Engineer: A lone tryptophan sits among the loops of this site on D-xylose 1-dehydrogenase.

The target sequence is: MRNLFSVEGKVALVTGGSRGIGEMIARGYVENGAKVYVSSRKADVCDRVAEELSQYGTCISLPFDLSNMAGIVGLAGALAERESKLDILVNNAGATWGAPIDEYPEDGWDKTVDLNVKSIFFLTQKLLPQLRAAATHEEPSRVINIASVNGIEPPSLETYAYSTSKAGCIMLTRHLAKRLAPEHILVNAIAPGPFQSHMMAATLAQAGDAIAKANPRGRIGTPEDIAGVAIFLASRASAYTTGTVVPCDGGSAEF

The starting minibinder, 65 residues long, is: MIRILRLDIGGEDYTFTVDTEERRVTIAVRDADDPRIIHITQRVPDSPDAADDLVAELVAHFSMQ

Backbone model:
């Protein structure tokens, strides 16, 4: 039993891959020998991150706005022009919106749900030809949806569409896993807690201490913590794992 | 009292405005990934640590990306 956690030679697409958790996952895949496409709305940022990650392997920018069907179809078409097979789809693009319950706007609701739930379903649908072409009984293709601990446990923040959409992401993961398992396409989710991805100002250092103290592991997540879970879910080691939600939160959420 | 916090979270620059003067806290957050200003407005009970706890919770939220 060698190379159980290898993603070498696999083709991956990571949405929301130009910052934060998506960038951490994309970097983990690039450094471990995958060919990675990163997508995000801002072309200059997406291109810059892809160029930066290319020092570690192969990373290609496909900047598209997934908040509407035109962007979803555009991204799927751009990938199809370049790749006949897709081994790994990471659905990480997302939005958030918070407002007092009496003032919560419909357009903040729609933007959040459209990106966090609708785009996952329709991008996966449009990429099914490539996911199927990569899928075998011995080596399934993978869909990995980035949920949140706030889709499992209600936050105190008034982010109603966000928490609803992340819970919807979890149910969509389970439903797609059931439907696609006979086709050897596995569908799983990661539910992250907070992660270290930036340089902090002195004021943020106090907030960071409070977050770390509240966490059962006494710290926030590192890029390696999330990349490791994403590698597991994309590798031979997870070939019998589908329809599950993996919390990556130091034990902060209760299941 | 009004406090303004500038935070870099996930490679994006956010501005938090904390107003505790009226026995409530309203926090405005800007998401630099979208050029439009995005608001998260919260009301907080008047208690010794409520504002600091809320700032920490908002930092955690944006750290989940």
């Amino acid at each position: 039993m060698r190379n159980l956690f290898s993603v070498e030679g696999k083709v991956a697409l990571v949405t929301g891959g130009s910052r934060g958790i998506g960038e951490m996952i994309a970097r983990g895949y690039v450094e471990n020998g995958a060919k990675v496409y990163v997508s995000s709305r801002k072309a200059d940022v997406c291109d810059r991150v892809a160029e930066e990650l290319s020092q570690y392997g192969t990373c290609i920018s496909l900047p598209f706005d997934l908040s509407n069907m035109a962007g979803i179809v555009g991204l799927a078409g751009a990938l199809a022009e370049r790749e006949s097979k897709l081994d790994i789809l990471v659905n990480n693009a997302g939005a958030t919106w918070g407002a007092p319950i009496d003032e919560y706007p419909e357009d903040g609701w729609d933007k959040t749900v459209d990106l966090n739930v609708k785009s996952i379903f329709f991008l996966t649908q449009k990429l099914l030809p490539q996911l199927r072409a990569a899928a075998t009984h011995e080596e399934p293709s993978r869909v990995i949806n980035i949920a949140s601990v706030n889709g499992i446990e209600p936050p105190s923040l008034e982010t109603y569409a966000y928490s609803t959409s992340k819970a919807g992401c979890i149910m969509l993961t389970r439903h797609l896993a059931k439907r696609l398992a006979p086709e050897h396409i596995l569908v799983n989710a990661i539910a992250p807690g907070p992660f270290q991805s930036h340089m902090m100002a002195a004021t943020l250092a106090q907030a960071g201490d409070a977050i770390a103290k509240a966490n059962p592991r006494g710290r926030i997540g590192t890029p390696e913590d999330i990349a490791g879970v994403a590698i597991f879910l994309a590798s031979r080691a997870s070939a019998y794992t589908t329809g599950t939600v993996v919390p990556c939160d130091g034990g902060s959420a209760e299941f | 009292m009004i406090r303004i916090l500038r935070l870099d979270i996930g490679g994006e620059d956010y501005t938090f405005t904390v107003d505790t003067e009226e026995r409530r806290v309203t926090i405005a957050v800007r998401d630099a990934d979208d050029p439009r200003i995005i608001h998260i407005t919260q009301r907080v009970p008047d208690s010794p640590d409520a504002a600091d706890d809320l700032v920490a919770e908002l930092v955690a939220h944006f750290s989940m990306q």

Analyst: All structures and binding effects here are computed, not measured.

Engineer: What does D33E do in a binder loop?

Analyst: The starting design has no reliable placement, so Asp33 has no contacts to assign. Predicted binding is unchanged, and the placement stays uncertain.

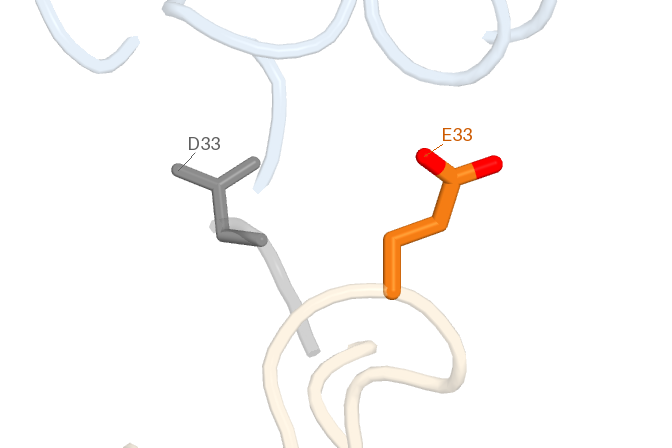
D33E, with the old side chain gray and the new orange; target residues, blue in other close-ups, are too distant to appear. Only one of the repeated predictions is pictured each time, with dashes for its possible hydrogen bonds; a bond that most other predictions lack is treated as absent in the text.

Engineer: And G10N, also in a loop?

Analyst: Gly10 likewise has no assignable partners. Predicted affinity increases, and this becomes the working design. Asn10 makes a backbone hydrogen bond with target Gly20 and bonds to the backbones of target Phe195 and Ser197. A side chain here may fill space or restrain a flexible loop.

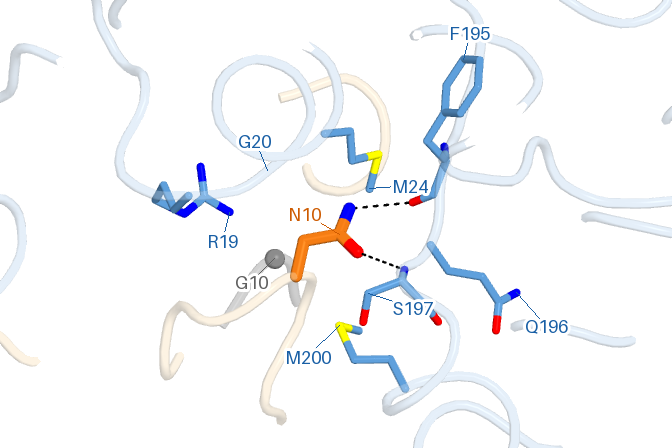
G10N among target Gly20, Phe195 and Ser197.

Engineer: What about I9Y with I37V?

Analyst: The backbone of strand residue Ile9 bonds to target Arg19, while loop residue Ile37 grazes target Trp97 and Lys111. The pair is a predicted loss and is dropped. The binder no longer docks reliably. Tyrosine may be too bulky, but neither mutation is tested alone.

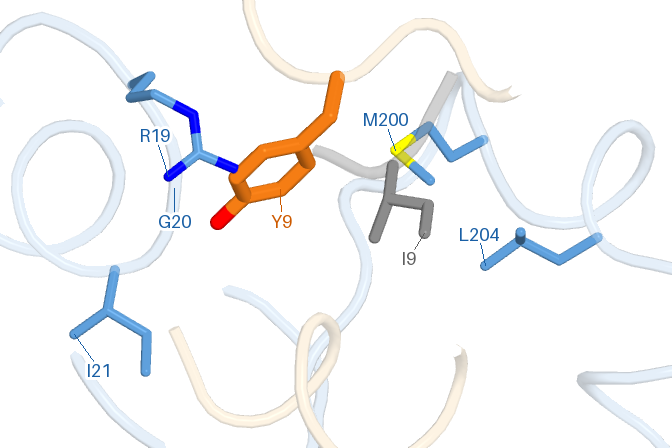
I9Y overlaid on the earlier pose, near target Arg19, Ile21 and Met200.

Engineer: How does E12L fare in the second strand?

Analyst: Glu12 lies against target Arg19 and forms a salt bridge with it. The calculation has no preference, so glutamate stays. Leucine keeps the packing, suggesting that the charge is dispensable.

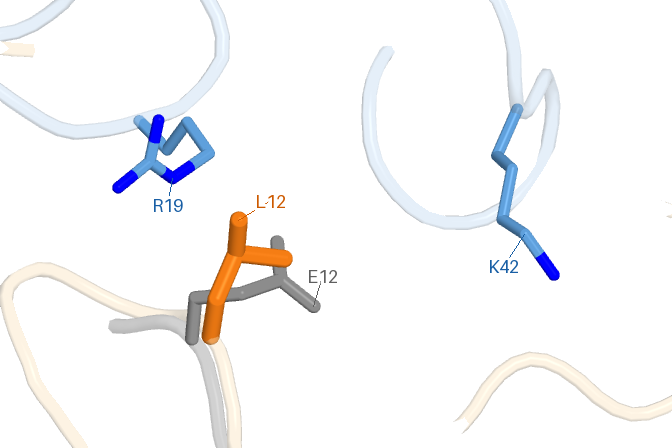
E12L beside target Arg19 and Lys42.

Engineer: What does D33E do in the working design?

Analyst: Asp33 now sits near target Asp44, another negative charge. Predicted affinity holds level, and aspartate remains. Glu33 only brushes target Arg41 and Lys42, perhaps too lightly to matter.

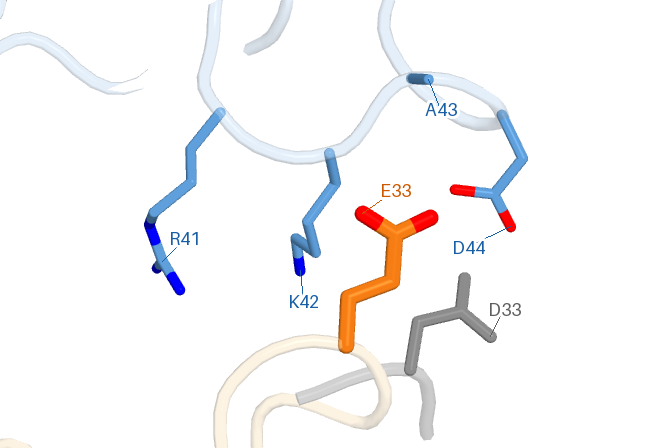
D33E near target Arg41, Lys42 and Asp44.

Engineer: And E12Q together with A56V?

Analyst: Glu12 has its salt bridge to target Arg19, and Ala56, in the helix, scarcely reaches target Ala210 and Ile211. The calculation favors the pair, and both carry forward. Gln12 still rests on Arg19, while Val56 fits against target Ala207 and Ala210. Valine plausibly covers that nonpolar helical surface better, though either mutation could be responsible.

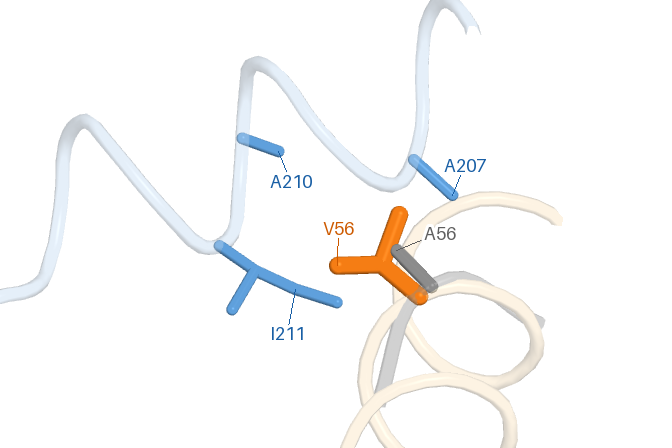
A56V facing target Ala207, Ala210 and Ile211.

Engineer: What happens with H39V in the fourth strand?

Analyst: His39 pairs its backbone with that of target Gly98. The mutation brings a predicted gain and is kept. Val39 preserves the pairing, and binder Arg43 now meets target Pro100, although binder Asp34 and Arg36 lose target Arg41 and Lys111, respectively. Valine's preference for strands may steady this edge.

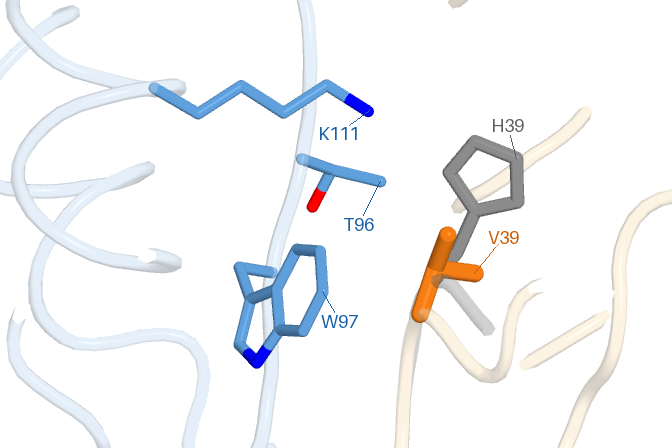
H39V near target Thr96, Trp97 and Lys111.

Engineer: What about A60S in the helix?

Analyst: Ala60 rests on target Ile211. The trial is computed to be neutral, so alanine stays. Serine, also small, keeps that contact, while binder Ile9 loses its bond to target Arg19.

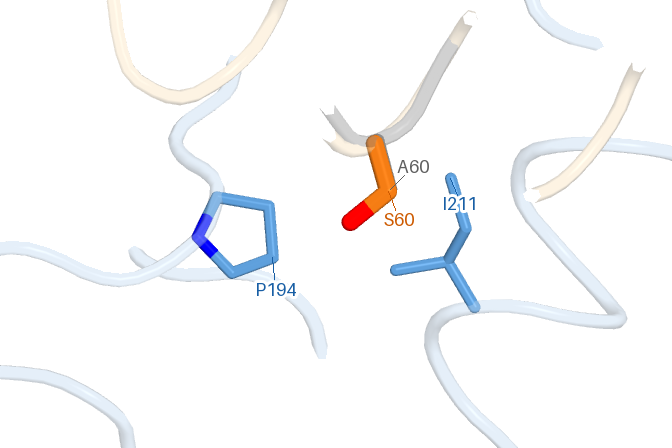
A60S beside target Pro194 and Ile211.

Engineer: And L58I nearby?

Analyst: Leu58 lies against target Leu157. Predicted binding is about the same, and leucine remains. Isoleucine touches the same partner, so either hydrophobic shape seems adequate.

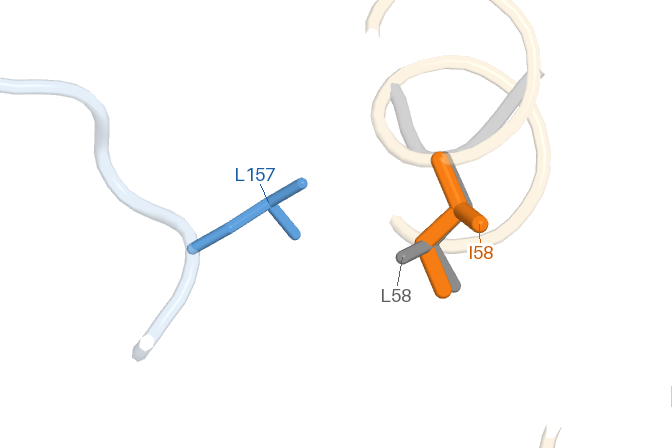
L58I beside target Leu157.

Engineer: How does N10L compare?

Analyst: Asn10 bonds to target Arg19, Gly20, Phe195 and Ser197, and touches Met200. There is no clear predicted change, so asparagine stays. Leucine gives up the Phe195 and Ser197 bonds but keeps its backbone bonds and packs against target Gly20, Gln196 and Met200. Binder Asp33 also gains a salt bridge to target Lys42. Occupying this position may matter more than polarity.

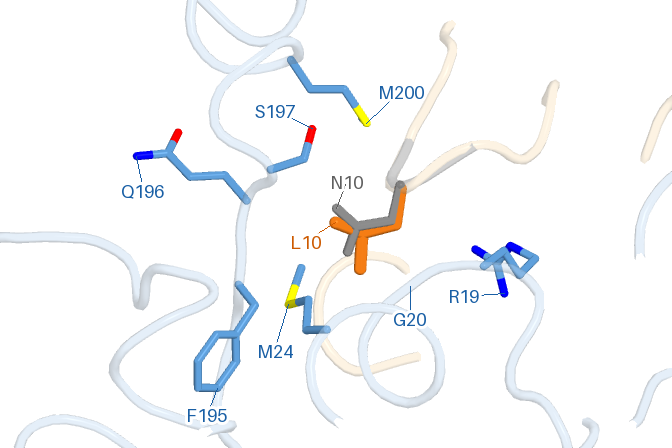
N10L among target Gly20, Gln196 and Met200.

Engineer: What does V59I do?

Analyst: Val59, in the helix, contacts target Ala207 and Ile211. Predicted affinity is essentially unchanged, and valine remains. Ile59 meets target Leu204 and Ala207, apparently an even trade of nonpolar contacts.

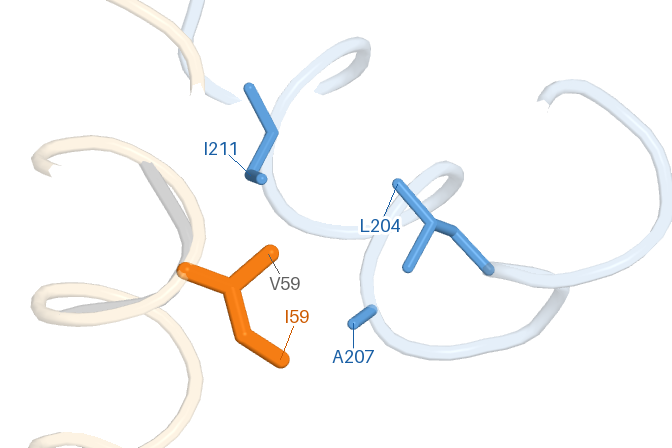
V59I facing target Leu204, Ala207 and Ile211.

Engineer: And S63N, near the helix's end?

Analyst: Ser63 touches target Pro194 and shares a backbone bond with target Phe195. The calculation rates them alike, so serine stays. Asn63 adds bonds to target Phe195 and Gln196, but among shifts elsewhere, binder Asp31 loses its salt bridges to target Arg41 and Lys42. These changes may cancel.

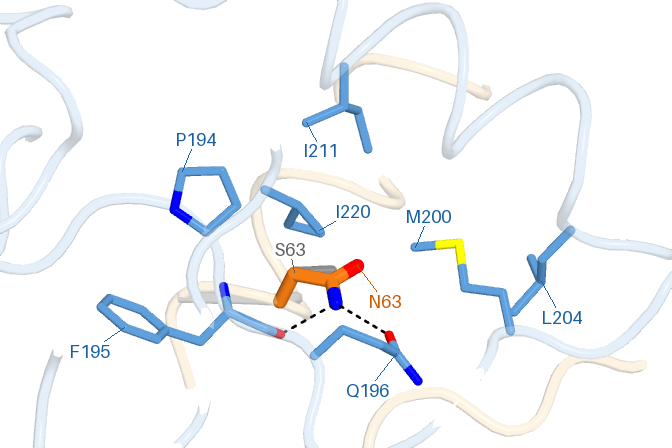
S63N near target Pro194, Phe195 and Gln196.

Engineer: What about its neighbor, with F62V?

Analyst: Phe62 leans on target Thr96. Predicted binding holds steady, and the mutation is not kept. Val62 has no lasting partner, but binder His61 gains contacts with target Asn150 and Thr159, which may compensate.

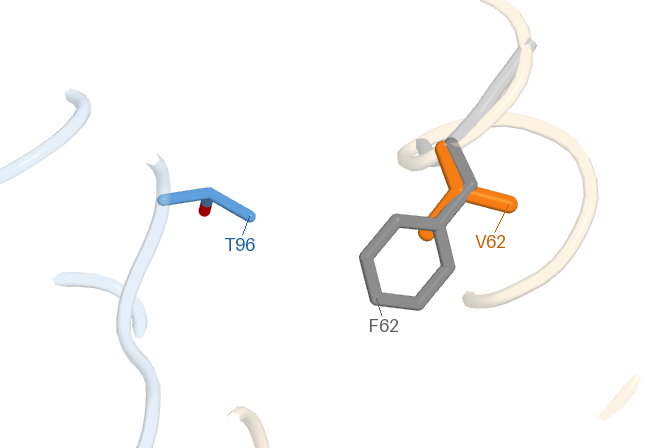
F62V beside target Thr96.

Engineer: How do R24N and H61I fare together?

Analyst: Arg24, in the third strand, forms a salt bridge with target Glu103. Helix residue His61 hydrogen bonds to target Thr96 and touches Leu157 and Tyr162. The pair is computed to be unfavorable and is set aside. Asn24 loses touch with the target, while Ile61 keeps packing but lacks the Thr96 bond. Either missing polar interaction could explain it, and contacts also shift elsewhere.

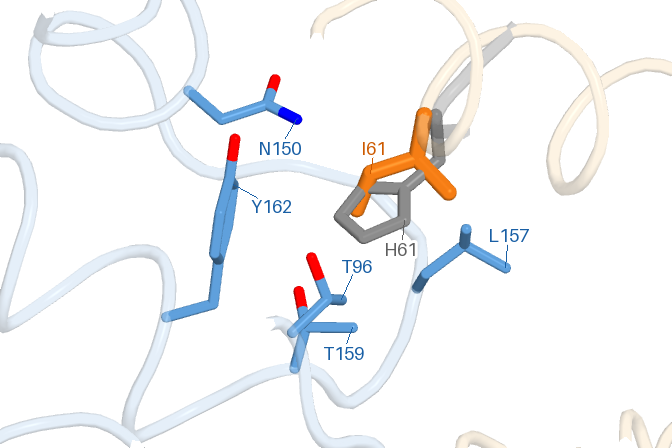
H61I among target Thr96, Leu157, Thr159 and Tyr162.

Engineer: What does I37K do?

Analyst: Ile37 has no persistent contact in the working design. Predicted binding is improved, and lysine is adopted. Lys37 lies against target Trp97, despite the like charge of target Lys111 nearby. Its long chain may suit the ring while leaving its charged tip in water. Binder Asp33 also gains a salt bridge to target Arg19, while Ile9 and Asn10 lose backbone bonds, so the cause may not be local.

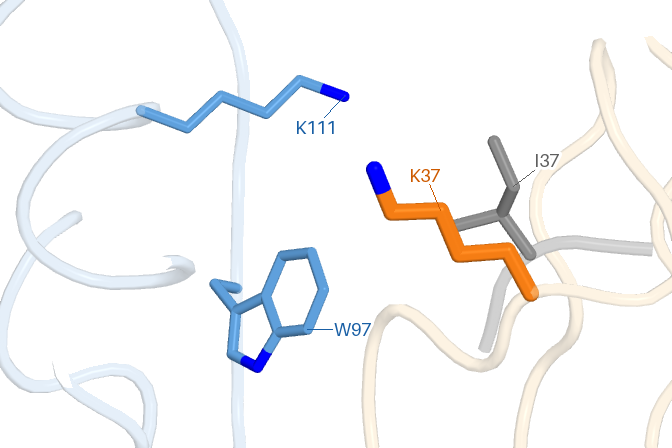
I37K beside target Trp97 and Lys111.

Engineer: And V59L?

Analyst: Val59 still sits against target Ala207 and Ile211. Predicted affinity decreases, so valine stays. Leu59 keeps both partners and adds target Met200, so contacts alone don't explain the loss. Since isoleucine is tolerated, a side chain that branches next to the backbone may fit better.

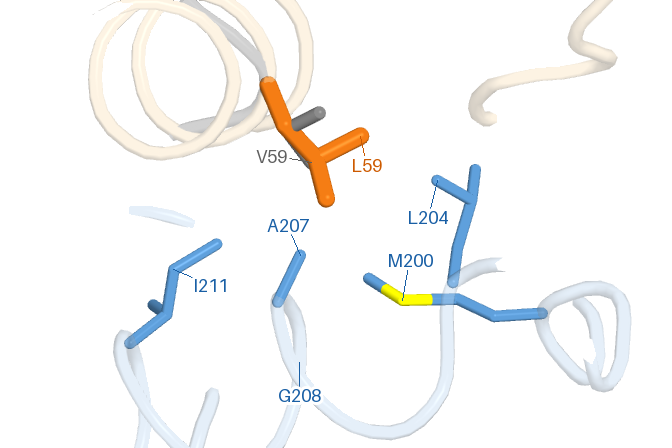
V59L facing target Met200, Ala207 and Ile211.

Engineer: Which design is best overall?

Analyst: The one carrying G10N, E12Q, I37K, H39V and A56V. Its predicted binding is far better than the start's, and its interface is modelled with confidence.

Its sequence is: MIRILRLDINGQDYTFTVDTEERRVTIAVRDADDPRKIVITQRVPDSPDAADDLVVELVAHFSMQ

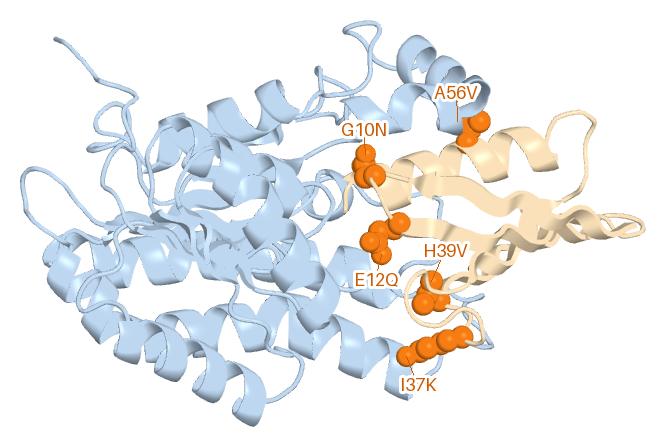
The final complex, with the target pale blue, the binder pale orange and side chains that differ from the start as orange spheres.

Engineer: What does this target want from a binder?

Analyst: The predictions favor a strand whose backbone pairs with target Gly98, here through binder Val39 and Thr41, with Arg43 reaching target Pro100 and Glu103. The binder's helix offers compact nonpolar Val56 and Val59 to target Ala207, Ala210 and Ile211, leucine or isoleucine at 58 to target Leu157, and His61 to target Thr96 and Tyr162.

In the binder's loops, the predictions favor asparagine or leucine over glycine at 10, and lysine at 37 against target Trp97. Position 12 touches target Arg19 but appears to need no charge. The changes to avoid, as computed, are leucine at 59 and the pairs I9Y with I37V and R24N with H61I.